Reading the interface of a minibinder against V-type proton ATPase subunit F

The starting design is a 70-residue helical minibinder that lays its first helix across V-type proton ATPase subunit F, with a loop and its third helix adding support. Every structure and effect described here is computed, and none comes from a binding experiment.

Target sequence: MSGGAALQKDRNYIAVIGDEDSVTGLLLAGIGHVNQQQKRNFLVVDAKTPLGTIEDAFIEYTKRKDIAIILINQHVAEDIRELVDSHNAAFPAVLEIPSKDHPYDPEKDSVLKRVRRLFGE

Starting design: SEKEEMLVALGAYIAVHSYLAAQRDPSGLSFEEASERHARRKVYSGEFGLTDEQEDEVMEEVLEIFEILQ

Structure prediction before any mutation:
Amino acid sequence: MSGGAALQKDRNYIAVIGDEDSVTGLLLAGIGHVNQQQKRNFLVVDAKTPLGTIEDAFIEYTKRKDIAIILINQHVAEDIRELVDSHNAAFPAVLEIPSKDHPYDPEKDSVLKRVRRLFGE
Amino acid sequence: SEKEEMLVALGAYIAVHSYLAAQRDPSGLSFEEASERHARRKVYSGEFGLTDEQEDEVMEEVLEIFEILQ
Repeated sequence: MSGGAALQKDRNYIAVIGDEDSVTGLLLAGIGHVNQQQKRNFLVVDAKTPLGTIEDAFIEYTKRKDIAIILINQHVAEDIRELVDSHNAAFPAVLEIPSKDHPYDPEKDSVLKRVRRLFGE
Repeated sequence: SEKEEMLVALGAYIAVHSYLAAQRDPSGLSFEEASERHARRKVYSGEFGLTDEQEDEVMEEVLEIFEILQ
């Protein structure tokens, strides 16, 4: 279904994977709810965070039926680029976002690249 | 279809980035008004190669996602 079924009815949450500034800022804006009903919908990443921890969170969020959108700092997405790029399902949508210390490059964004491929010819 | 699914994903992309842009918008609009203005400018920019109908579909998705962000 187009339009009204853009997000499936049971997908009401937004997950966030990113640095402390990004996660904190998004939570203050009401994005990436924490401890609402079940599990935490965010992972704070810093220089000491093991790569496997980031990968595990991403995989978990892609499997959850209640998550509509995964927000991930672009620089964190680069650390797990193969995994991010292998995610081809429409839901959850994986959106790369800027951080204060790492500028966003729209040319690397996975959604925009797919949109240009499908519609930009 | 793949194209319909990508219109949904594009809507999500625009909604989130417009929401983030509105956080720093100095214009004096309410946060909701700023978010919608940023989203409309982006959806209807012509940069994505969409038909008019597809642009309207993307805008519908943006508005639905704004409801989730509330």

Early in helix 1, binder M6, L7 and L10 meet the target helix bearing V115 and F119, as do binder loop residues F48 and L50. Further along, binder V16 and L20 rest on target strand residues L71, L95 and I97, and binder H17 hydrogen-bonds to the backbone of target E96. On helix 3, binder I65, I68 and L69 cover a patch around target L7 and I14. All mutations are in the binder, and each variant is compared with the baseline, the best design up to that point.

After E5→V, is the binder predicted to hold the target more or less avidly?

Result: Apparently neither, so the baseline stays. Glutamate and valine both lie against target A90, which suggests that this contact does not need a charge.

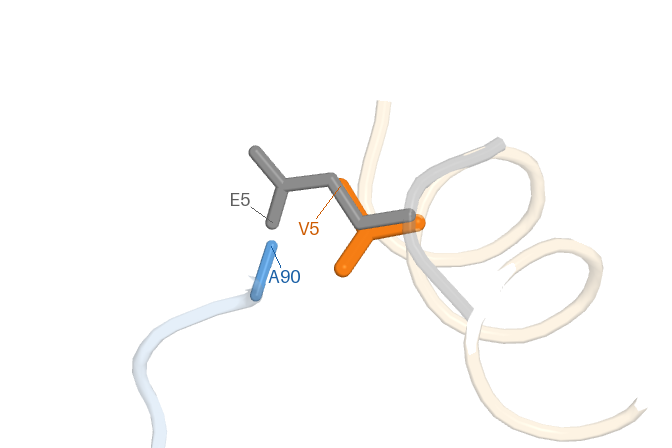
E5→V beside target A90, with the old side chain in gray, the new one in orange and target residues in blue. Dashes in these pictures mark polar contacts in a single prediction; the description keeps to bonds found in a majority of the models.

Is predicted binding gained or reduced with Q54→V?

Result: Reduced, and the mutation is dropped. Binder Q54, in helix 3, only grazes target F119, and the valine variant cannot be placed reliably on the target, so the contacts do not explain the loss.

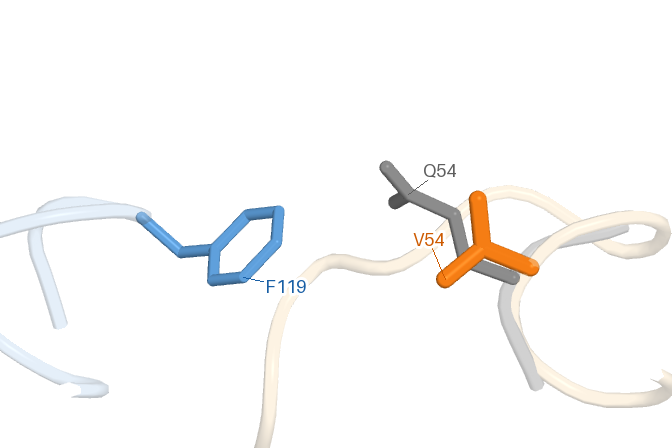
Q54→V, shown with target F119.

Would the A12→M variant be preferred over the baseline for engaging the target?

Result: No; neither is predicted to bind better, and alanine stays. Methionine keeps this helix 1 position's contact with target L95 and also reaches target F91, but the added contact brings no evident benefit.

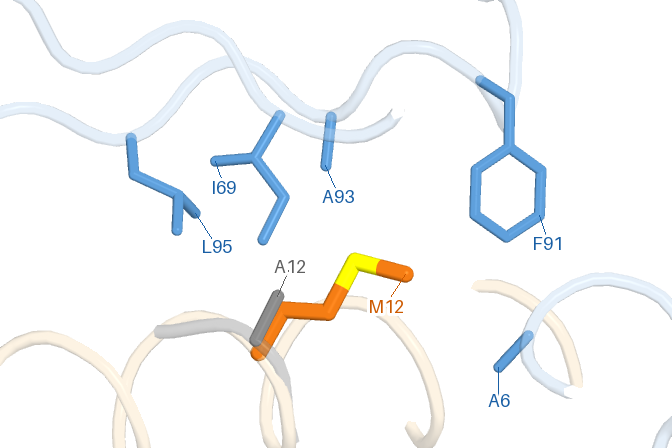
A12→M among target A6, I69, F91, A93 and L95.

Does I68→F improve the modelled affinity for the target?

Result: Yes, by a large margin, and this variant becomes the baseline. Isoleucine touched target L7 and I14, whereas phenylalanine lies against target N12, I14 and A68. The broad ring probably fills this patch beside helix 3 more fully, outweighing the contact that binder L69 loses with target I31.

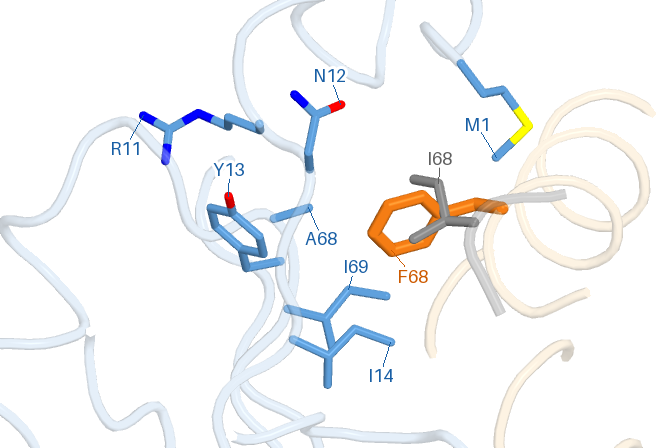
I68→F with target N12, I14, A68 and I69.

Estimate whether Y13→H improves, impairs or maintains binding.

Result: It is predicted to improve binding greatly, and H13 is carried forward. Histidine keeps tyrosine's contacts with target V111 and L112, but gives up the hydrogen bond to target Y104 and the contact with target D109. Elsewhere, binder Q54 settles against target F119. A smaller ring may let helix 1 sit more comfortably, even at the cost of a hydrogen bond.

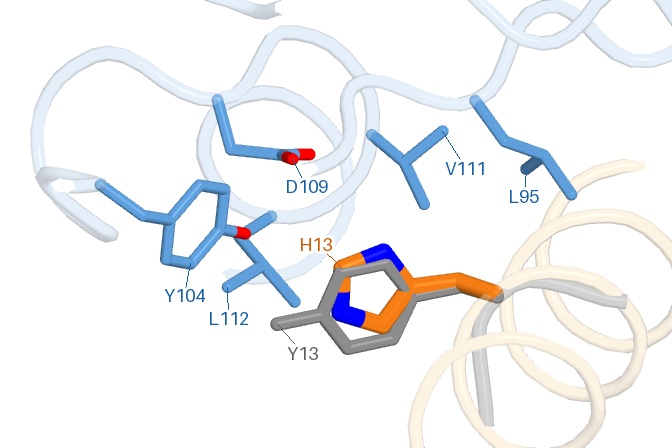
Y13→H with target Y104, D109, V111 and L112.

Weaker or stronger in the prediction: the binder with M6→Y + V8→I + E61→N?

Result: Neither, and none of the three is kept. Binder Y6 retains target R114, V115 and L118 while trading F119 for A90. Binder I8 stays on target F91, and both it and binder N61 pick up target A6. The changes may be individually neutral or may cancel.

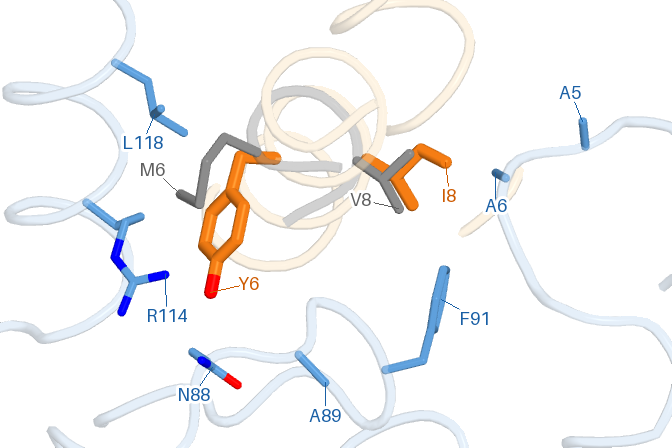
M6→Y + V8→I with target A6, F91, R114 and L118.

After L50→V, is the target expected to be bound more or less avidly?

Result: Far less avidly, it seems, so leucine stays. Binder L50 reached from the loop to target F119, while the shorter valine finds no lasting partner. The pose shifts, and although new contacts form, binder Q54 leaves target F119 and binder F68 leaves target I14. Leucine's reach may help hold the whole binder in position.

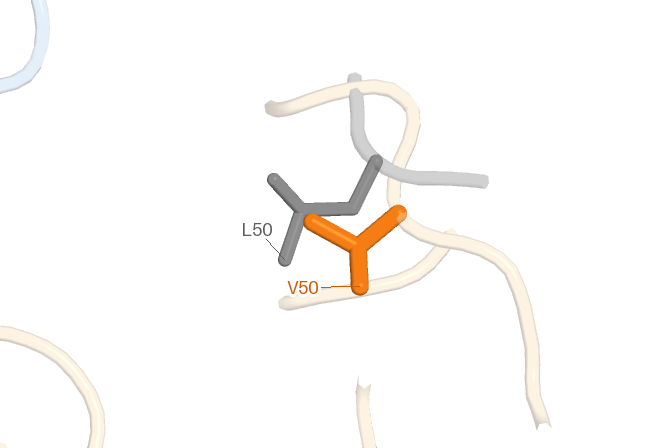
L50→V, with the old binder laid onto the variant's pose.

Is computed binding gained or reduced with H13→F?

Result: Reduced, and histidine remains. Phenylalanine keeps target V111 and L112 and touches target D109, as tyrosine did. Because it lacks tyrosine's hydroxyl and still trails histidine, the size or polarity of the ring itself probably matters.

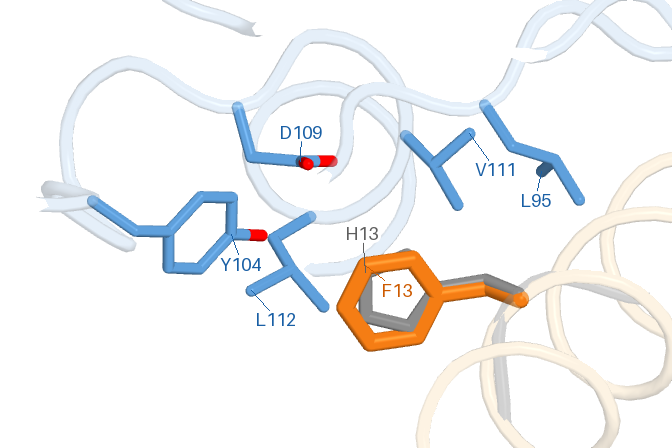
H13→F with target D109, V111 and L112.

Would the L10→M variant be preferred over the baseline?

Result: No, the baseline is predicted to bind better. Methionine keeps leucine's contact with target V115 and extends to target F119, which binder Q54 no longer contacts. The longer, more flexible chain may disturb the packing around that target ring.

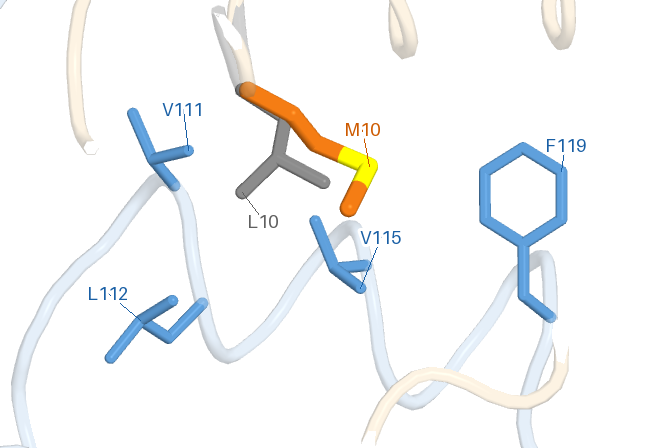
L10→M with target V111, L112, V115 and F119.

Can you tell whether F48→Q improves the predicted affinity?

Result: Predicted affinity drops, so phenylalanine is retained. Both side chains reach target V115 from the binder's loop, but a polar amide is probably a poorer partner for valine than an aromatic ring is.

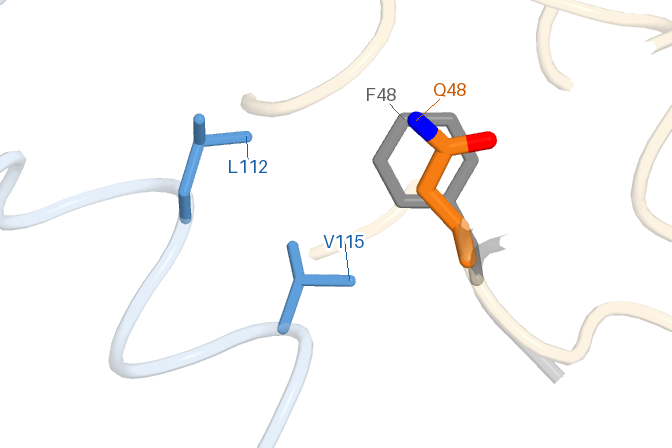
F48→Q with target L112 and V115.

Estimate whether H13→R improves, impairs or maintains modelled binding.

Result: It likely impairs it severely, and the baseline stands. Arginine keeps target V111 and L112, hydrogen-bonds to target Y104 and forms a salt bridge with target D109, yet binder M6 loses target V115. As with tyrosine and phenylalanine, a side chain larger than histidine seems to fit less well, however attractive its own contacts look.

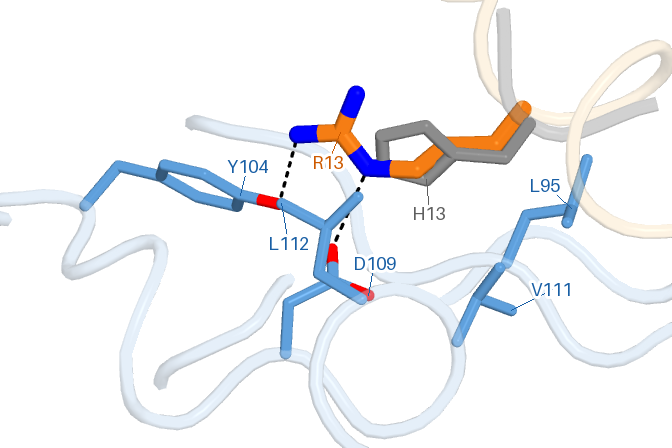
H13→R with target Y104, D109, V111 and L112.

Weaker or stronger, as computed: the binder with L20→F + F48→I + F68→L?

Result: Much weaker, and the set is discarded. Binder F20 keeps target I97 and adds target L26, but binder I48 only skims target V115, and binder L68 loses the ring's contacts with target A68 and I69. Removing the two rings is a plausible cause, though no single mutation can be blamed.

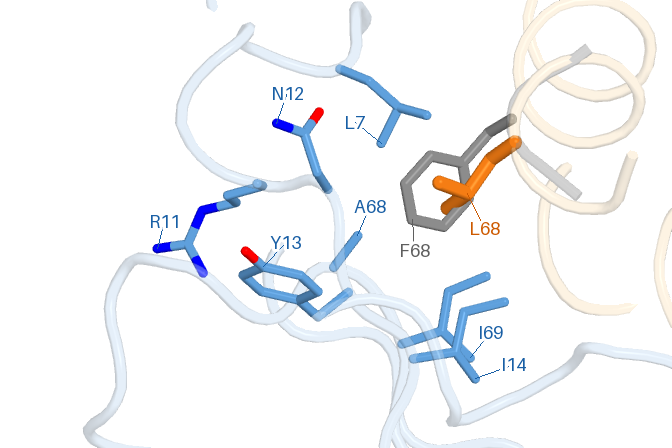
F68→L with target N12, I14, A68 and I69.

After A9→V + Y19→M + E53→A, is the binder predicted to bind more or less avidly?

Result: More avidly, it seems, and all three enter the baseline. Binder A9 scarcely reached the target, whereas V9 sits against target A90 and V111. Binder M19 keeps tyrosine's contact with target I31, and position 53 has no lasting contact either way. Binder Q23 also gains a hydrogen bond to the backbone of target G25 and a contact with target A29. Better filling at position 9 may contribute, but the credit belongs to the set.

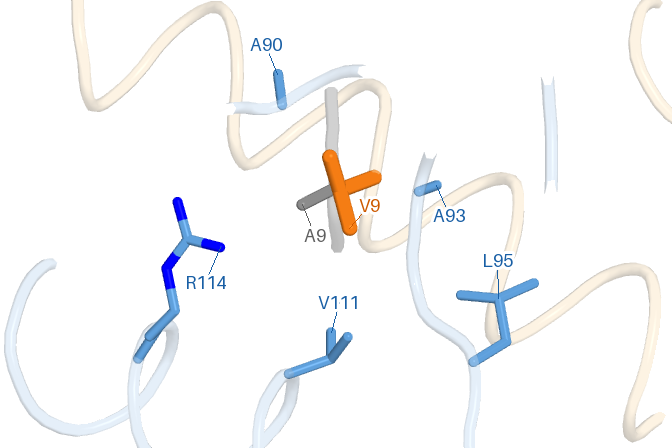
A9→V with target A90, L95 and V111.

Is predicted binding gained or reduced with A12→E + H13→Y + Q23→R?

Result: Reduced, so none is kept. Binder E12 puts a charge against nonpolar target I69, binder Y13 regains the hydrogen bond to target Y104, and binder R23 loses glutamine's hold on target G25 and A29. The decline agrees with the earlier preference for histidine, although any of the three could contribute.

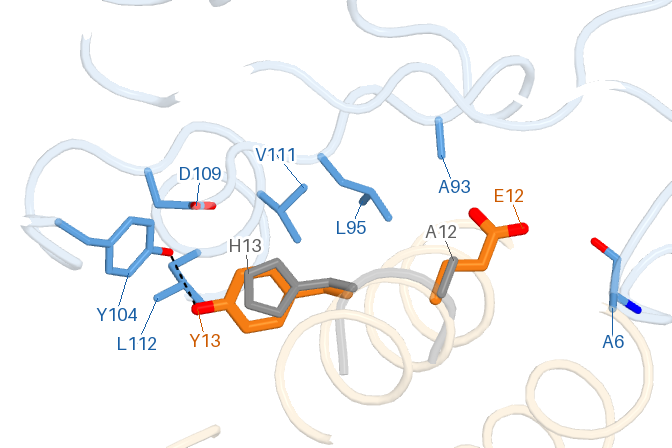
H13→Y + A12→E with target L95, Y104, V111 and L112.

Would E5→R + V9→M + H17→N be preferred over the baseline for engaging the target?

Result: No, the baseline is expected to bind far better. There, binder E5 and V9 meet target A90, and binder H17 bonds to the backbone of target E96 while leaning on target Y104. The variant has no trustworthy placement, so which of these interactions suffers is unknown.

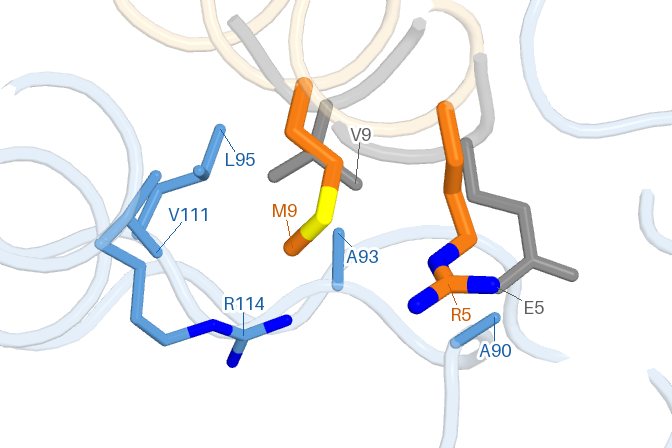
V9→M + E5→R with target A90, A93, V111 and R114.

Does L20→E + G46→S + E64→Y improve the computed affinity?

Result: No, it drops sharply, and the baseline is unchanged. Binder E20 leaves target I31 and I97 for P98, binder Y64 loses glutamate's hydrogen bond to the backbone of target G4, and loop position 46 still has no stable partner. A charge near two isoleucines and a lost hydrogen bond could both be costly, but their effects cannot be separated here.

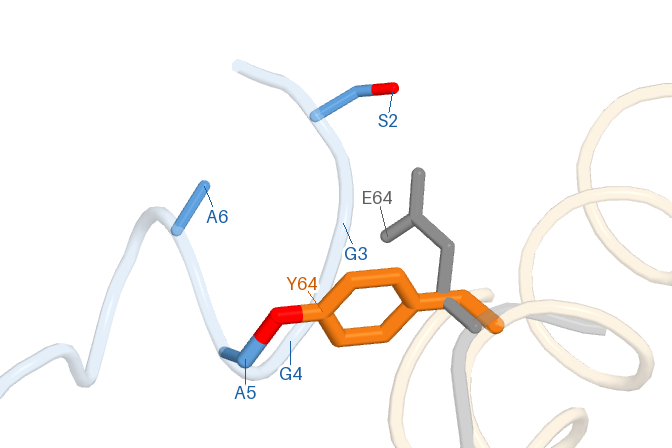
E64→Y with target S2, G3, G4, A5 and A6.

Estimate whether V9→Y improves, impairs or maintains binding.

Result: It is predicted to impair binding greatly, so valine stays. Tyrosine hydrogen-bonds to the backbone of target A89 and A90 and touches target A93, but both it and binder H13 lose target V111. The ring is probably too bulky for a space that suits valine.

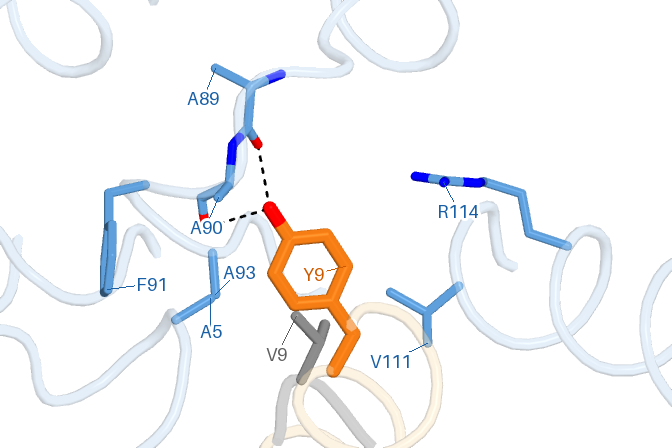
V9→Y with target A89, A90, A93 and V111.

Weaker or stronger in the prediction: the binder with L20→I?

Result: Neither, and leucine remains. Isoleucine holds on to target I97 and exchanges target I31 for P98, suggesting that a nonpolar chain of the same size serves about equally well.

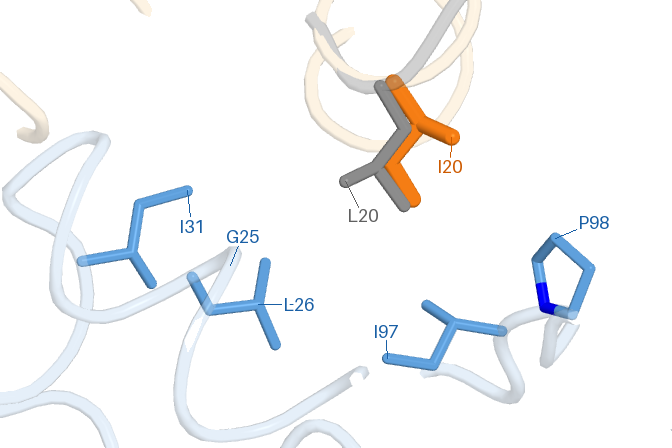
L20→I with target I31, I97 and P98.

After E61→R, is the binder expected to bind more or less avidly?

Result: Apparently neither; predicted binding looks unchanged, and glutamate stays. Binder E61 only brushes the target's first few residues, and arginine makes no persistent contact, which may be why reversing the charge matters so little.

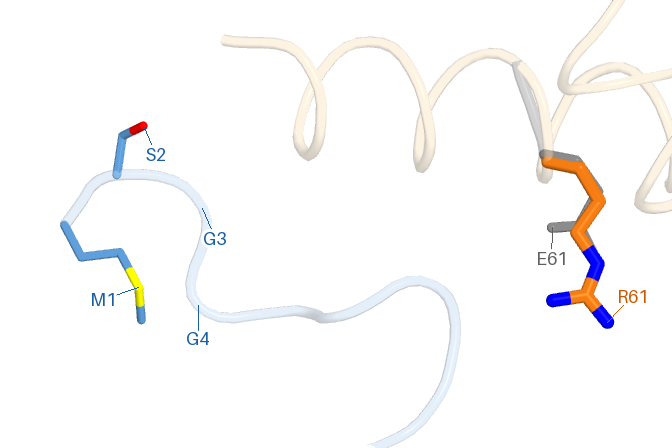
E61→R with target M1, S2, G3 and G4.

The best design of the series carries A9→V + Y13→H + Y19→M + E53→A + I68→F. It is predicted to bind far better than the starting design, and its interface is modelled with confidence.

Final design: SEKEEMLVVLGAHIAVHSMLAAQRDPSGLSFEEASERHARRKVYSGEFGLTDAQEDEVMEEVLEIFEFLQ

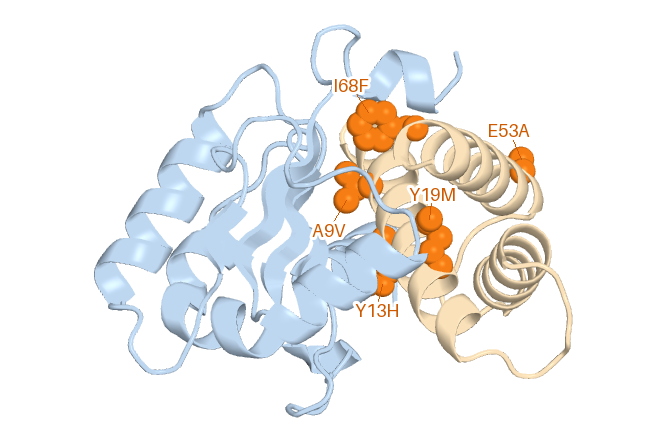
The final complex, with the target in pale blue, the binder in pale orange and the side chains that differ from the start as orange spheres.

The predictions favor a largely nonpolar interface with carefully sized side chains. The clearest preferences are for phenylalanine at binder position 68, against target N12, I14 and A68, and compact histidine at binder position 13, against target V111 and L112. Around target V115 and F119, they favor binder L10, F48 and L50, with glutamine over valine at 54. Binder position 9 does better with valine than tyrosine, and position 20 accepts leucine or isoleucine. The hydrogen bonds from binder H17, Q23 and E64 to the target backbone look worth keeping, though these residues were changed only in combinations. Binder positions 5, 12 and 61 show some tolerance.

The predictions disfavor bulky residues at binder positions 9 and 13, methionine at 10, a polar amide at 48 and a shorter chain at 50. On this target, an extra hydrogen bond or salt bridge does not appear to make up for a side chain that fits poorly.